Sequence edits at a nanobody's interface with an Mrr domain protein

The target is a bacterial restriction endonuclease type IV Mrr domain-containing protein.

Target sequence: MLKAIEEKLGLRFVEGAKLPGIEVRPDGIDPEKQVVVEAYAHIGKLKGAQNHKVKADLLKLAYIEKKLGVGWRKIMCFGSSEAAAFLQGKSWAAEAARVFSIEVHVEPLSSEQSQSVKAAQKRQRMVNEA

Starting nanobody, numbered sequentially along the chain: AVQLQASGGGFVQPGGSLRLSCAASGFTVSDYYLGWFRQAPGKEREFVSAITAPGDYKYYADSVKGRFTISRDNSKNTVYLQMNSLRAEDTATYYCAAQDPKRYGGGPWNYWGQGTQVTVSS

Predicted complex (target, then binder):
């Protein structure tokens, strides 16, 4: 997913994306083009905890821009358009993404990657249920 | 008007060191995203290093990481590139550049200095 958006946008993410002095780590950062990316591979519509994860990623992106300076592009990248829809409608989170100038991108997973993600999501759901 | 003046290039043997300077006028370096690029004859310009305005976060191309250090001196309105352990492949014209935080569109790196030549040869 990160590789796909890197190729699509002509980005070059640097090794060790952790930012010194910042406890938050972006999934990808290109210092030549001033781009930071958070990625979320979830398949299907977002619910409860997934919504919170995406909201946390929006906060990460806004916080990182404050630390890095004005002019950085902020991208939230999804592995499915169903997941991305959470940020493309009229919800509060979608409005926040627009207000923060966070771009929403979809880089679809392969069939094999999608099955692996779906299997992991089923395992996680079973663990979380009492 | 915004101007960037790069200097400090020269001839050096492999394994040697040079320090490049880029003096800025028309803006305060502490407010801008600043970087170094290089271009060898017949090749595309490539990213070398950058330093952010807030937090002084520093980034390097893989080919120079561990050998080059970017720094900023706000009192002299100048950005530096310390180049150690120089190799023949570091031979290029080195350019400094700045991103105006108040300009949108046109991509990053709004302002460019004239280059300074670095030649690494026996």
């Amino acid at each position: 997913m990160l590789k796909a958006i890197e190729e699509k946008l002509g980005l070059r993410f640097v090794e060790g994306a952790k930012l010194p002095g910042i406890e938050v780590r972006p999934d990808g950062i290109d210092p030549e083009k001033q781009v930071v990316v958070e990625a979320y591979a979830h398949i299907g519509k977002l619910k409860g905890a997934q919504n919170h994860k995406v909201k946390a990623d929006l906060l990460k992106l806004a916080y990182i821009e404050k630390k890095l300076g004005v002019g950085w592009r902020k991208i939230m990248c999804f592995g499915s358009s169903e997941a991305a829809a959470f940020l493309q409608g009229k919800s509060w989170a979608a409005e926040a993404a627009r207000v923060f100038s966070i771009e929403v991108h979809v880089e679809p997973l392969s069939s094999e990657q999608s099955q692996s993600v779906k299997a992991a999501q089923k395992r996680q759901r079973m663990v979380n249920e009492a | 008007a915004v101007q960037l003046q790069a200097s400090g290039g020269g001839f050096v043997q492999p394994g040697g060191s040079l320090r490049l300077s880029c003096a800025a006028s028309g803006f305060t370096v502490s407010d801008y995203y600043l970087g170094w690029f290089r271009q060898a004859p017949g090749k595309e310009r490539e990213f070398v290093s950058a330093i952010t305005a807030p937090g002084d976060y520093k980034y390097y191309a893989d080919s120079v990481k561990g050998r080059f250090t970017i720094s900023r001196d706000n009192s002299k309105n100048t950005v530096y590139l310390q180049m150690n352990s120089l190799r023949a492949e570091d031979t290029a014209t080195y350019y400094c550049a700045a991103q105006d935080p108040k300009r949108y569109g046109g991509g990053p790196w709004n302002y460019w200095g004239q280059g300074t030549q670095v030649t690494v040869s026996s």

All structures here are computed rather than measured, so read every effect on binding as a prediction.

The first variant, A53E+Y59W, brings a decline in predicted affinity from the starting design, our initial baseline. In the binder's CDR2 loop, Tyr59 rests against the target's Ile29 and Pro31, while Ala53 has no lasting contact. The variant cannot be placed reliably, so its contacts are unknown. Tryptophan may be too bulky for the tyrosine's site, or glutamate may add an unwelcome charge.

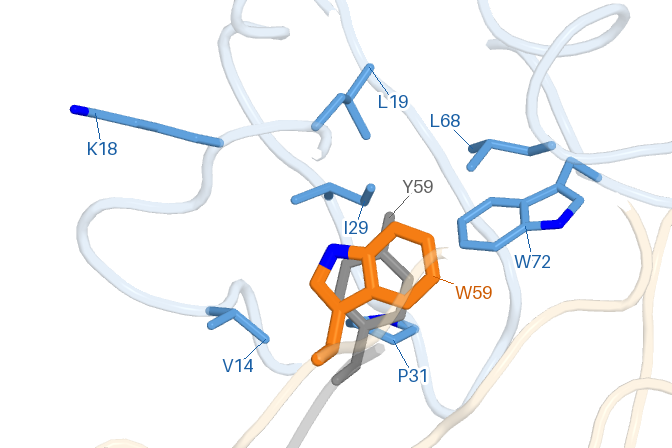
Y59W, with the old side chain in gray, the new one in orange and target residues, including Ile29 and Pro31, in blue. The close-ups each come from a single predicted structure, whose polar contacts are dashed; the text counts only contacts that most of the models share.

Against the target, the Y33R+Y104M variant is predicted to perform far worse than the baseline. The binder's Tyr33, in CDR1, hydrogen bonds to the backbone of target Pro31 and lies against that residue, Gln34 and Trp72. Tyr104, in CDR3, only grazes target Val70. No dependable pose emerges, but trading a well-seated ring for a flexible, charged arginine seems the likelier cost.

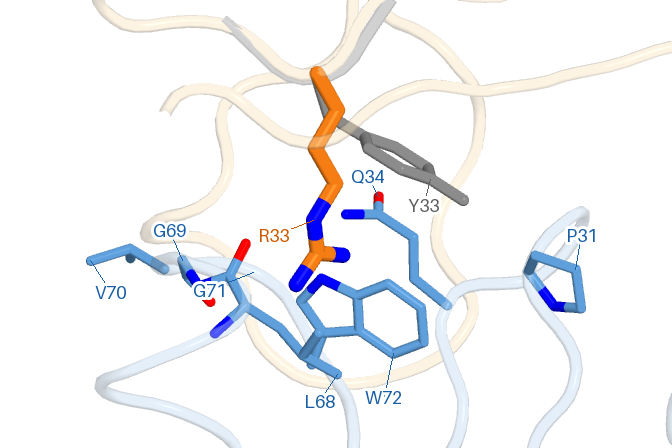
Y33R, laid onto the baseline's pose, near target Pro31, Gln34 and Trp72.

Compared with the baseline, the binder carrying P54Y+Y57F shows a loss of predicted affinity. Both edits fall in CDR2, where Pro54 meets target Leu68 and Gly69, and Tyr57 meets target Pro20, Lys67 and Leu68. The new arrangement is uncertain. Replacing proline could loosen the loop, though this pair cannot separate that effect from the loss of the tyrosine hydroxyl.

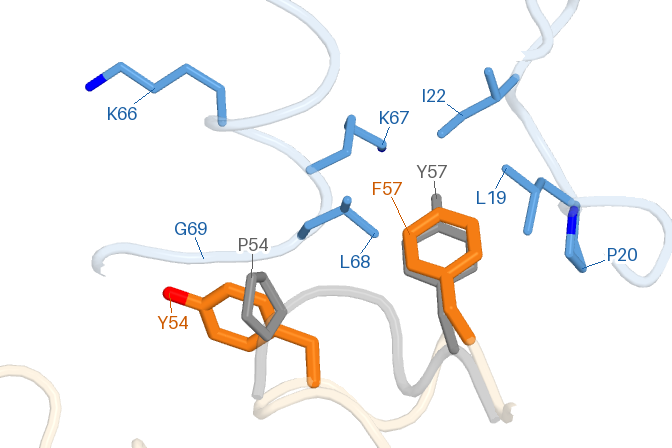
P54Y+Y57F among target residues including Pro20, Lys67, Leu68 and Gly69.

There is reason to expect that G55N+P101L makes binding weaker. Gly55 in the binder's CDR2 has no stable contact, and Pro101 in CDR3 just brushes target Val70. These contacts do not explain the result, and the variant has no trustworthy pose. Glycine and proline both influence backbone geometry, so altered loop shape is one possibility.

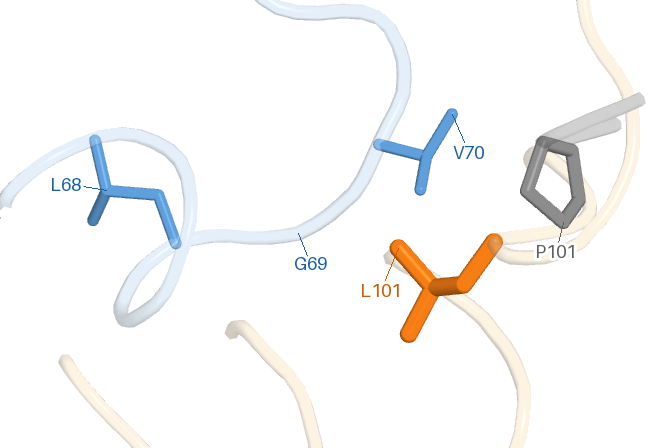
P101L beside target Leu68, Gly69 and Val70.

If Y57R+Y59L is tested, it is predicted to come out far behind the baseline. The pair removes two CDR2 rings that together cover the target's Pro20, Ile29, Pro31, Lys67 and Leu68. Where the replacements would sit is unresolved. This largely nonpolar surface plausibly suits broad aromatic faces better than a charged arginine and a smaller leucine.

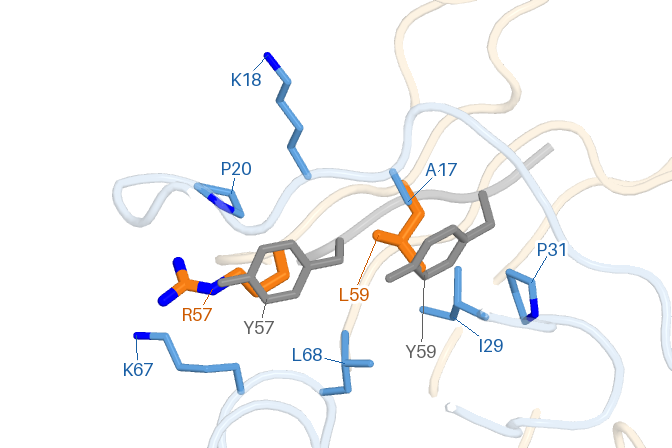
Y57R+Y59L with target residues including Pro20, Ile29, Pro31 and Leu68.

For Y57D+Y104N, the affinity forecast is a steep decline from the baseline. The binder gives up the ring that lies on target Pro20, Lys67 and Leu68, along with the one that skims Val70, and no clear binding geometry results. Aspartate is short and costly to remove from water, so it may be a poor partner for proline and leucine, even with a lysine nearby.

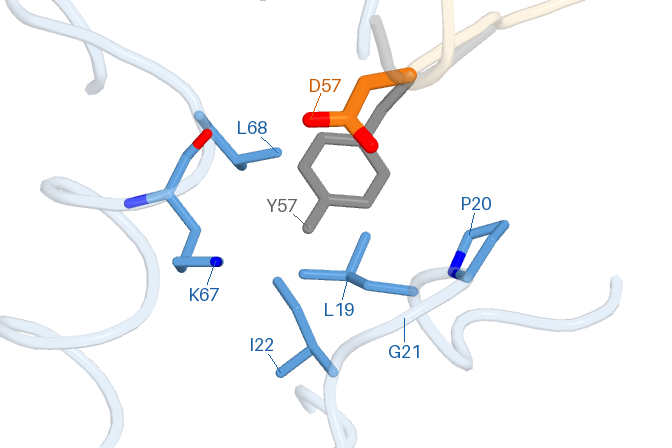
Y57D, overlaid on the baseline's pose, near target Pro20, Lys67 and Leu68.

The Y57F+Y104Q variant is predicted to perform better against the target than the baseline. The binder's Phe57 keeps the contacts with target Pro20, Lys67 and Leu68 and adds Leu19 and Ile22. In CDR3, Gln104 lightly touches target Gly71 where tyrosine brushed Val70. A ring without a hydroxyl may settle more easily into the nonpolar patch, although neither edit is tested alone. Y57F also appeared in the losing pair with P54Y, so its companion evidently matters. This variant becomes the baseline.

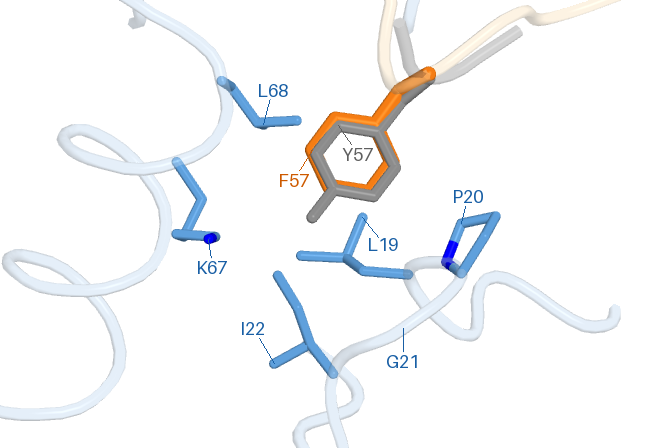
Y57F among target residues including Leu19, Pro20, Ile22, Lys67 and Leu68.

Relative to the new baseline, the binder carrying Y33F+F57Y shows a large loss of computed affinity. One edit restores the hydroxyl at binder position 57, and the other strips it from Tyr33, which hydrogen bonds to the backbone of target Pro31. The variant's placement is unreliable, but a phenylalanine side chain cannot make such a bond. That loss and the return of a polar group near target Leu19 and Ile22 could both contribute.

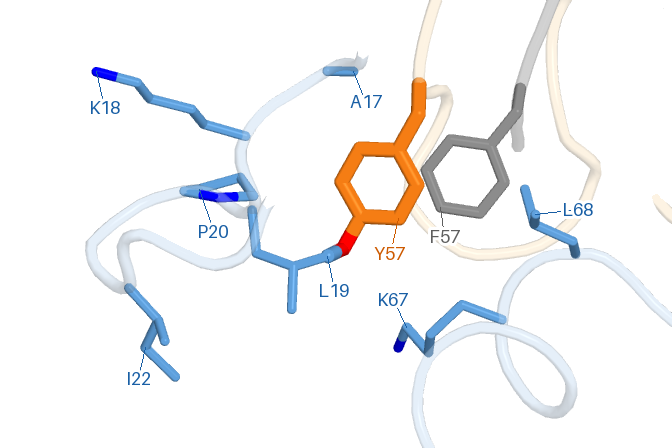
F57Y near target Leu19, Pro20, Ile22 and Leu68.

F57A+Y59I can be expected to make binding much weaker. In the baseline, binder Phe57 spans the target patch around Pro20 and Leu68, and binder Tyr59 leans on target Ile29 and Pro31. Modeling gives no convincing complex for the variant. Alanine's methyl group and isoleucine's branched chain probably cannot cover the surface that the two flat rings do.

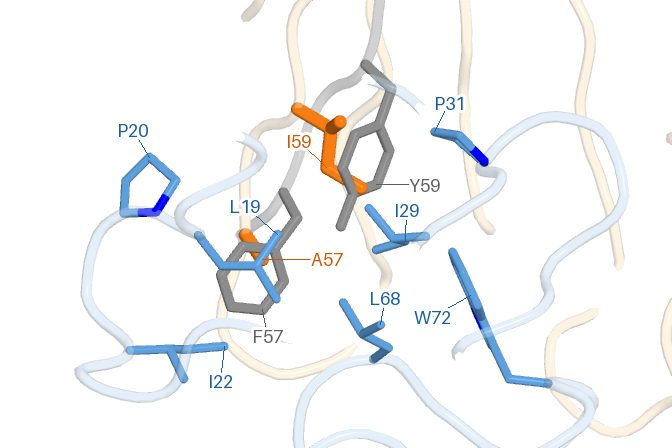
F57A+Y59I with target residues including Pro20, Ile29, Pro31 and Leu68.

Put to the test, Q99Y+G106T would be expected to finish far behind the baseline. Both binder residues sit in CDR3 and make only glancing contact, Gln99 with target Gln34 and Gly106 with target Lys33, Gln34 and Arg73. Such light contacts hardly account for the drop, and the new ones are unknown. There may be no room for larger side chains, or the loop may need glycine's flexibility.

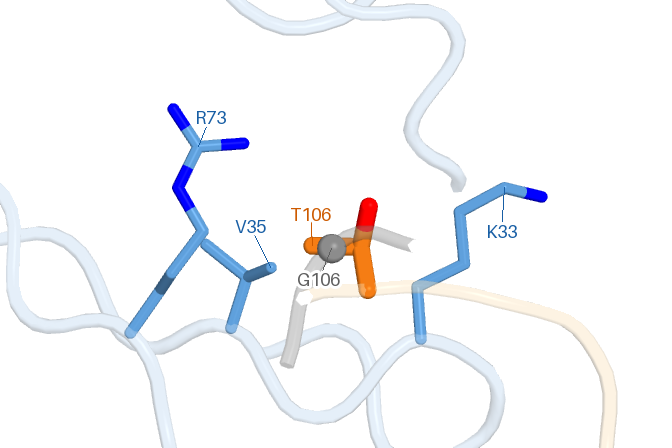
G106T beside target Lys33, Val35 and Arg73.

With T52N+K102D, predicted affinity improves greatly over the baseline. The binder's Thr52 in CDR2 scarcely reaches target Leu68, whereas Asn52 hydrogen bonds to its backbone. Position 102 in CDR3 has no steady contact as either lysine or aspartate. Other binder residues shift too: Asp56 gains target Pro20, Phe57 gains target Lys18 and Trp72 while leaving Lys67, and Tyr59 leaves target Ile29.

Asparagine's longer reach may let its amide anchor CDR2 in a better position, though the charge reversal at 102 could also help from a distance. Both edits are carried into the baseline.

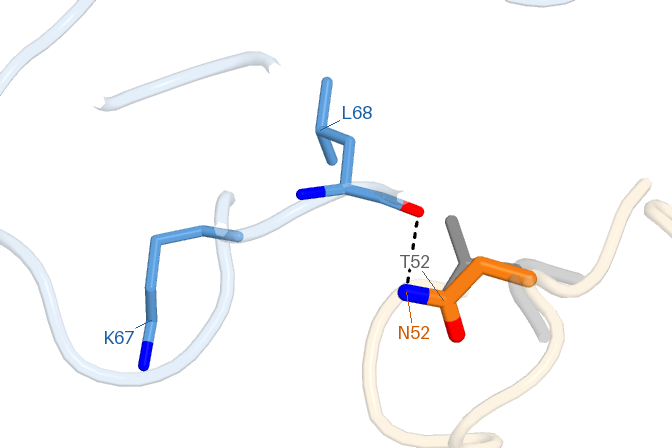
T52N next to target Lys67 and Leu68.

Against the target, D56L+Y59M is modeled to perform far worse than this updated baseline. The binder's Asp56 now sits against target Pro20, and its Tyr59 against target Val14 and Pro31. The variant yields no reliable pose. Both replacements are hydrophobic, which suggests that greasiness alone is insufficient: methionine lacks a rigid ring, and leucine cannot make the polar interactions by which aspartate often steadies a turn.

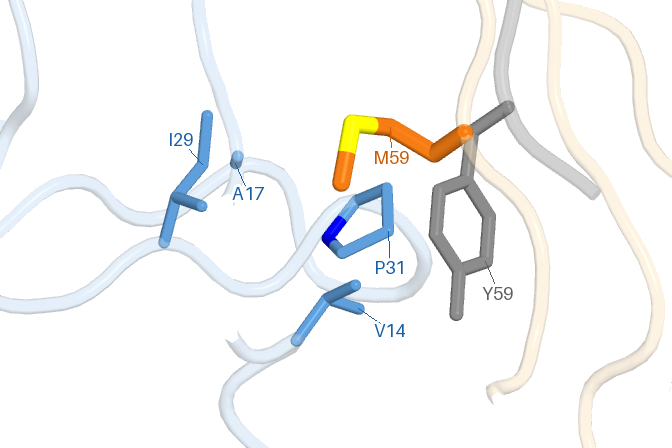
Y59M near target Val14, Ala17, Ile29 and Pro31.

Next to the baseline, the binder carrying Q104S+G105Y shows a loss of predicted affinity. In the baseline's CDR3, Gln104 lies against target Arg73, and Gly105 forms a backbone-to-backbone hydrogen bond with target Gly71. Neither replacement holds a steady contact. The backbone bond between binder Gly106 and target Lys33 also disappears, as does the packing of binder Trp109 against target Glu32. Serine may be too short, and tyrosine may force a loop shape that dislodges its neighbors.

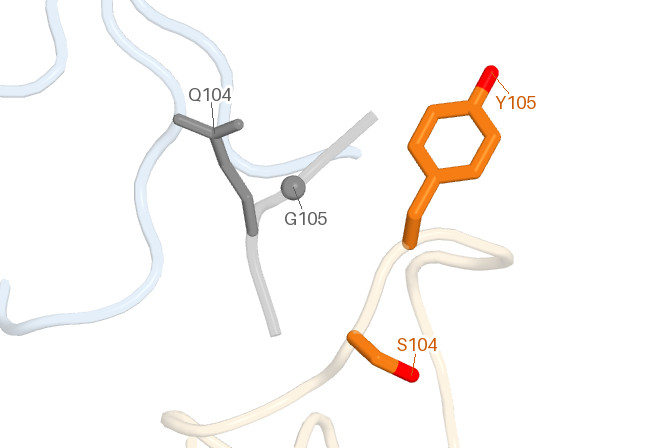
Q104S+G105Y, with the old binder laid onto the new pose and no target residue near enough to draw.

There are grounds to expect much weaker binding from Y59L+G106A. The binder loses the ring that meets target Val14 and Pro31, and gains a methyl group on the residue whose backbone bonds to target Lys33. The resulting contacts cannot be assigned. Leucine may fit the ring's site poorly, and even alanine can disfavor a backbone conformation open to glycine.

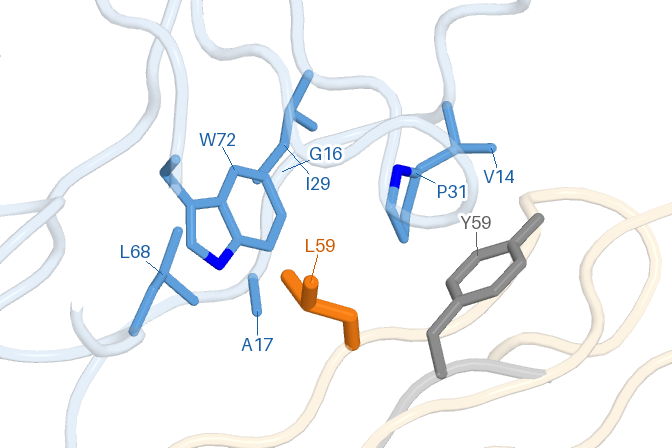
Y59L among target residues including Val14, Ile29 and Pro31.

If D56Y+Y59V is tested, the prediction is that it will trail the baseline by a wide margin. The edits replace the binder side chains touching target Pro20, Val14 and Pro31, and leave the binding geometry in doubt. Valine probably falls short of tyrosine's reach, and a new ring at position 56 does not appear to compensate.

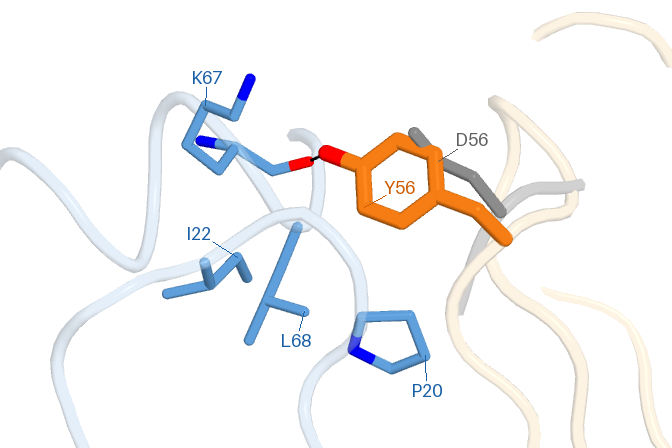
D56Y near target Pro20, Ile22, Lys67 and Leu68.

For D56I+Q99Y, computed affinity falls sharply from the baseline. Binder Asp56 contacts target Pro20, while binder Gln99 only skims target Gln34. With no credible pose for the variant, the contacts leave the size of the loss unexplained. Each edit puts a bulkier, less polar residue into a loop, which might distort CDR2 or crowd the base of CDR3.

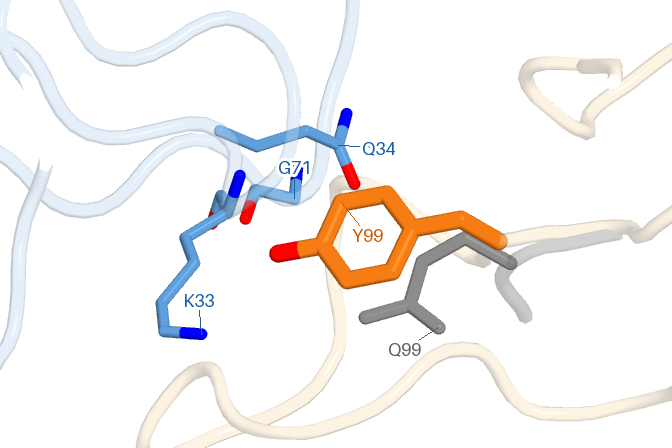
Q99Y, placed on the baseline's pose, with target Lys33, Gln34 and Gly71.

The best design overall carries T52N+Y57F+K102D+Y104Q. It is predicted to bind far better than the start, with moderate confidence in its modeled interface.

Final sequence: AVQLQASGGGFVQPGGSLRLSCAASGFTVSDYYLGWFRQAPGKEREFVSAINAPGDFKYYADSVKGRFTISRDNSKNTVYLQMNSLRAEDTATYYCAAQDPDRQGGGPWNYWGQGTQVTVSS

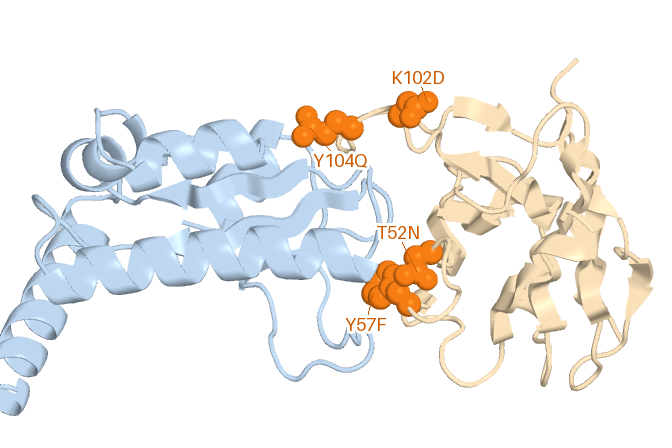
The whole final complex, with the target in pale blue, the binder in pale orange and the side chains that differ from the start as orange spheres.

Against this target, the predictions favor a binder with an aromatic core. Tyr33 covers target Pro31, Gln34 and Trp72 and hydrogen bonds to the Pro31 backbone. Phe57 lies against target Lys18, Pro20, Pro31, Leu68 and Trp72, and the binder's Tyr59 meets target Val14 and Pro31. Framework residues Phe37 and Phe47 join CDR3's Trp109 around target Glu32, although no variant tests those three.

They also favor hydrogen bonds to the target's backbone around that core. This means asparagine at binder position 52 to reach target Leu68, and glycines at 105 and 106 to pair with target Gly71 and Lys33. The preferred binder stays polar nearby, with Asp56 on target Pro20, Gln104 on target Arg73, and Asp102 making no steady contact.

The predictions argue against replacing the binder's Tyr33 or Tyr59, even with another aromatic residue, and against giving up the ring at 57. They also disfavor large hydrophobic residues at 56, tyrosine at 99, and the tested replacements of loop glycines and prolines. Because every variant changes two residues, these preferences are inferences, best supported where different pairings agree, as they do for Tyr59.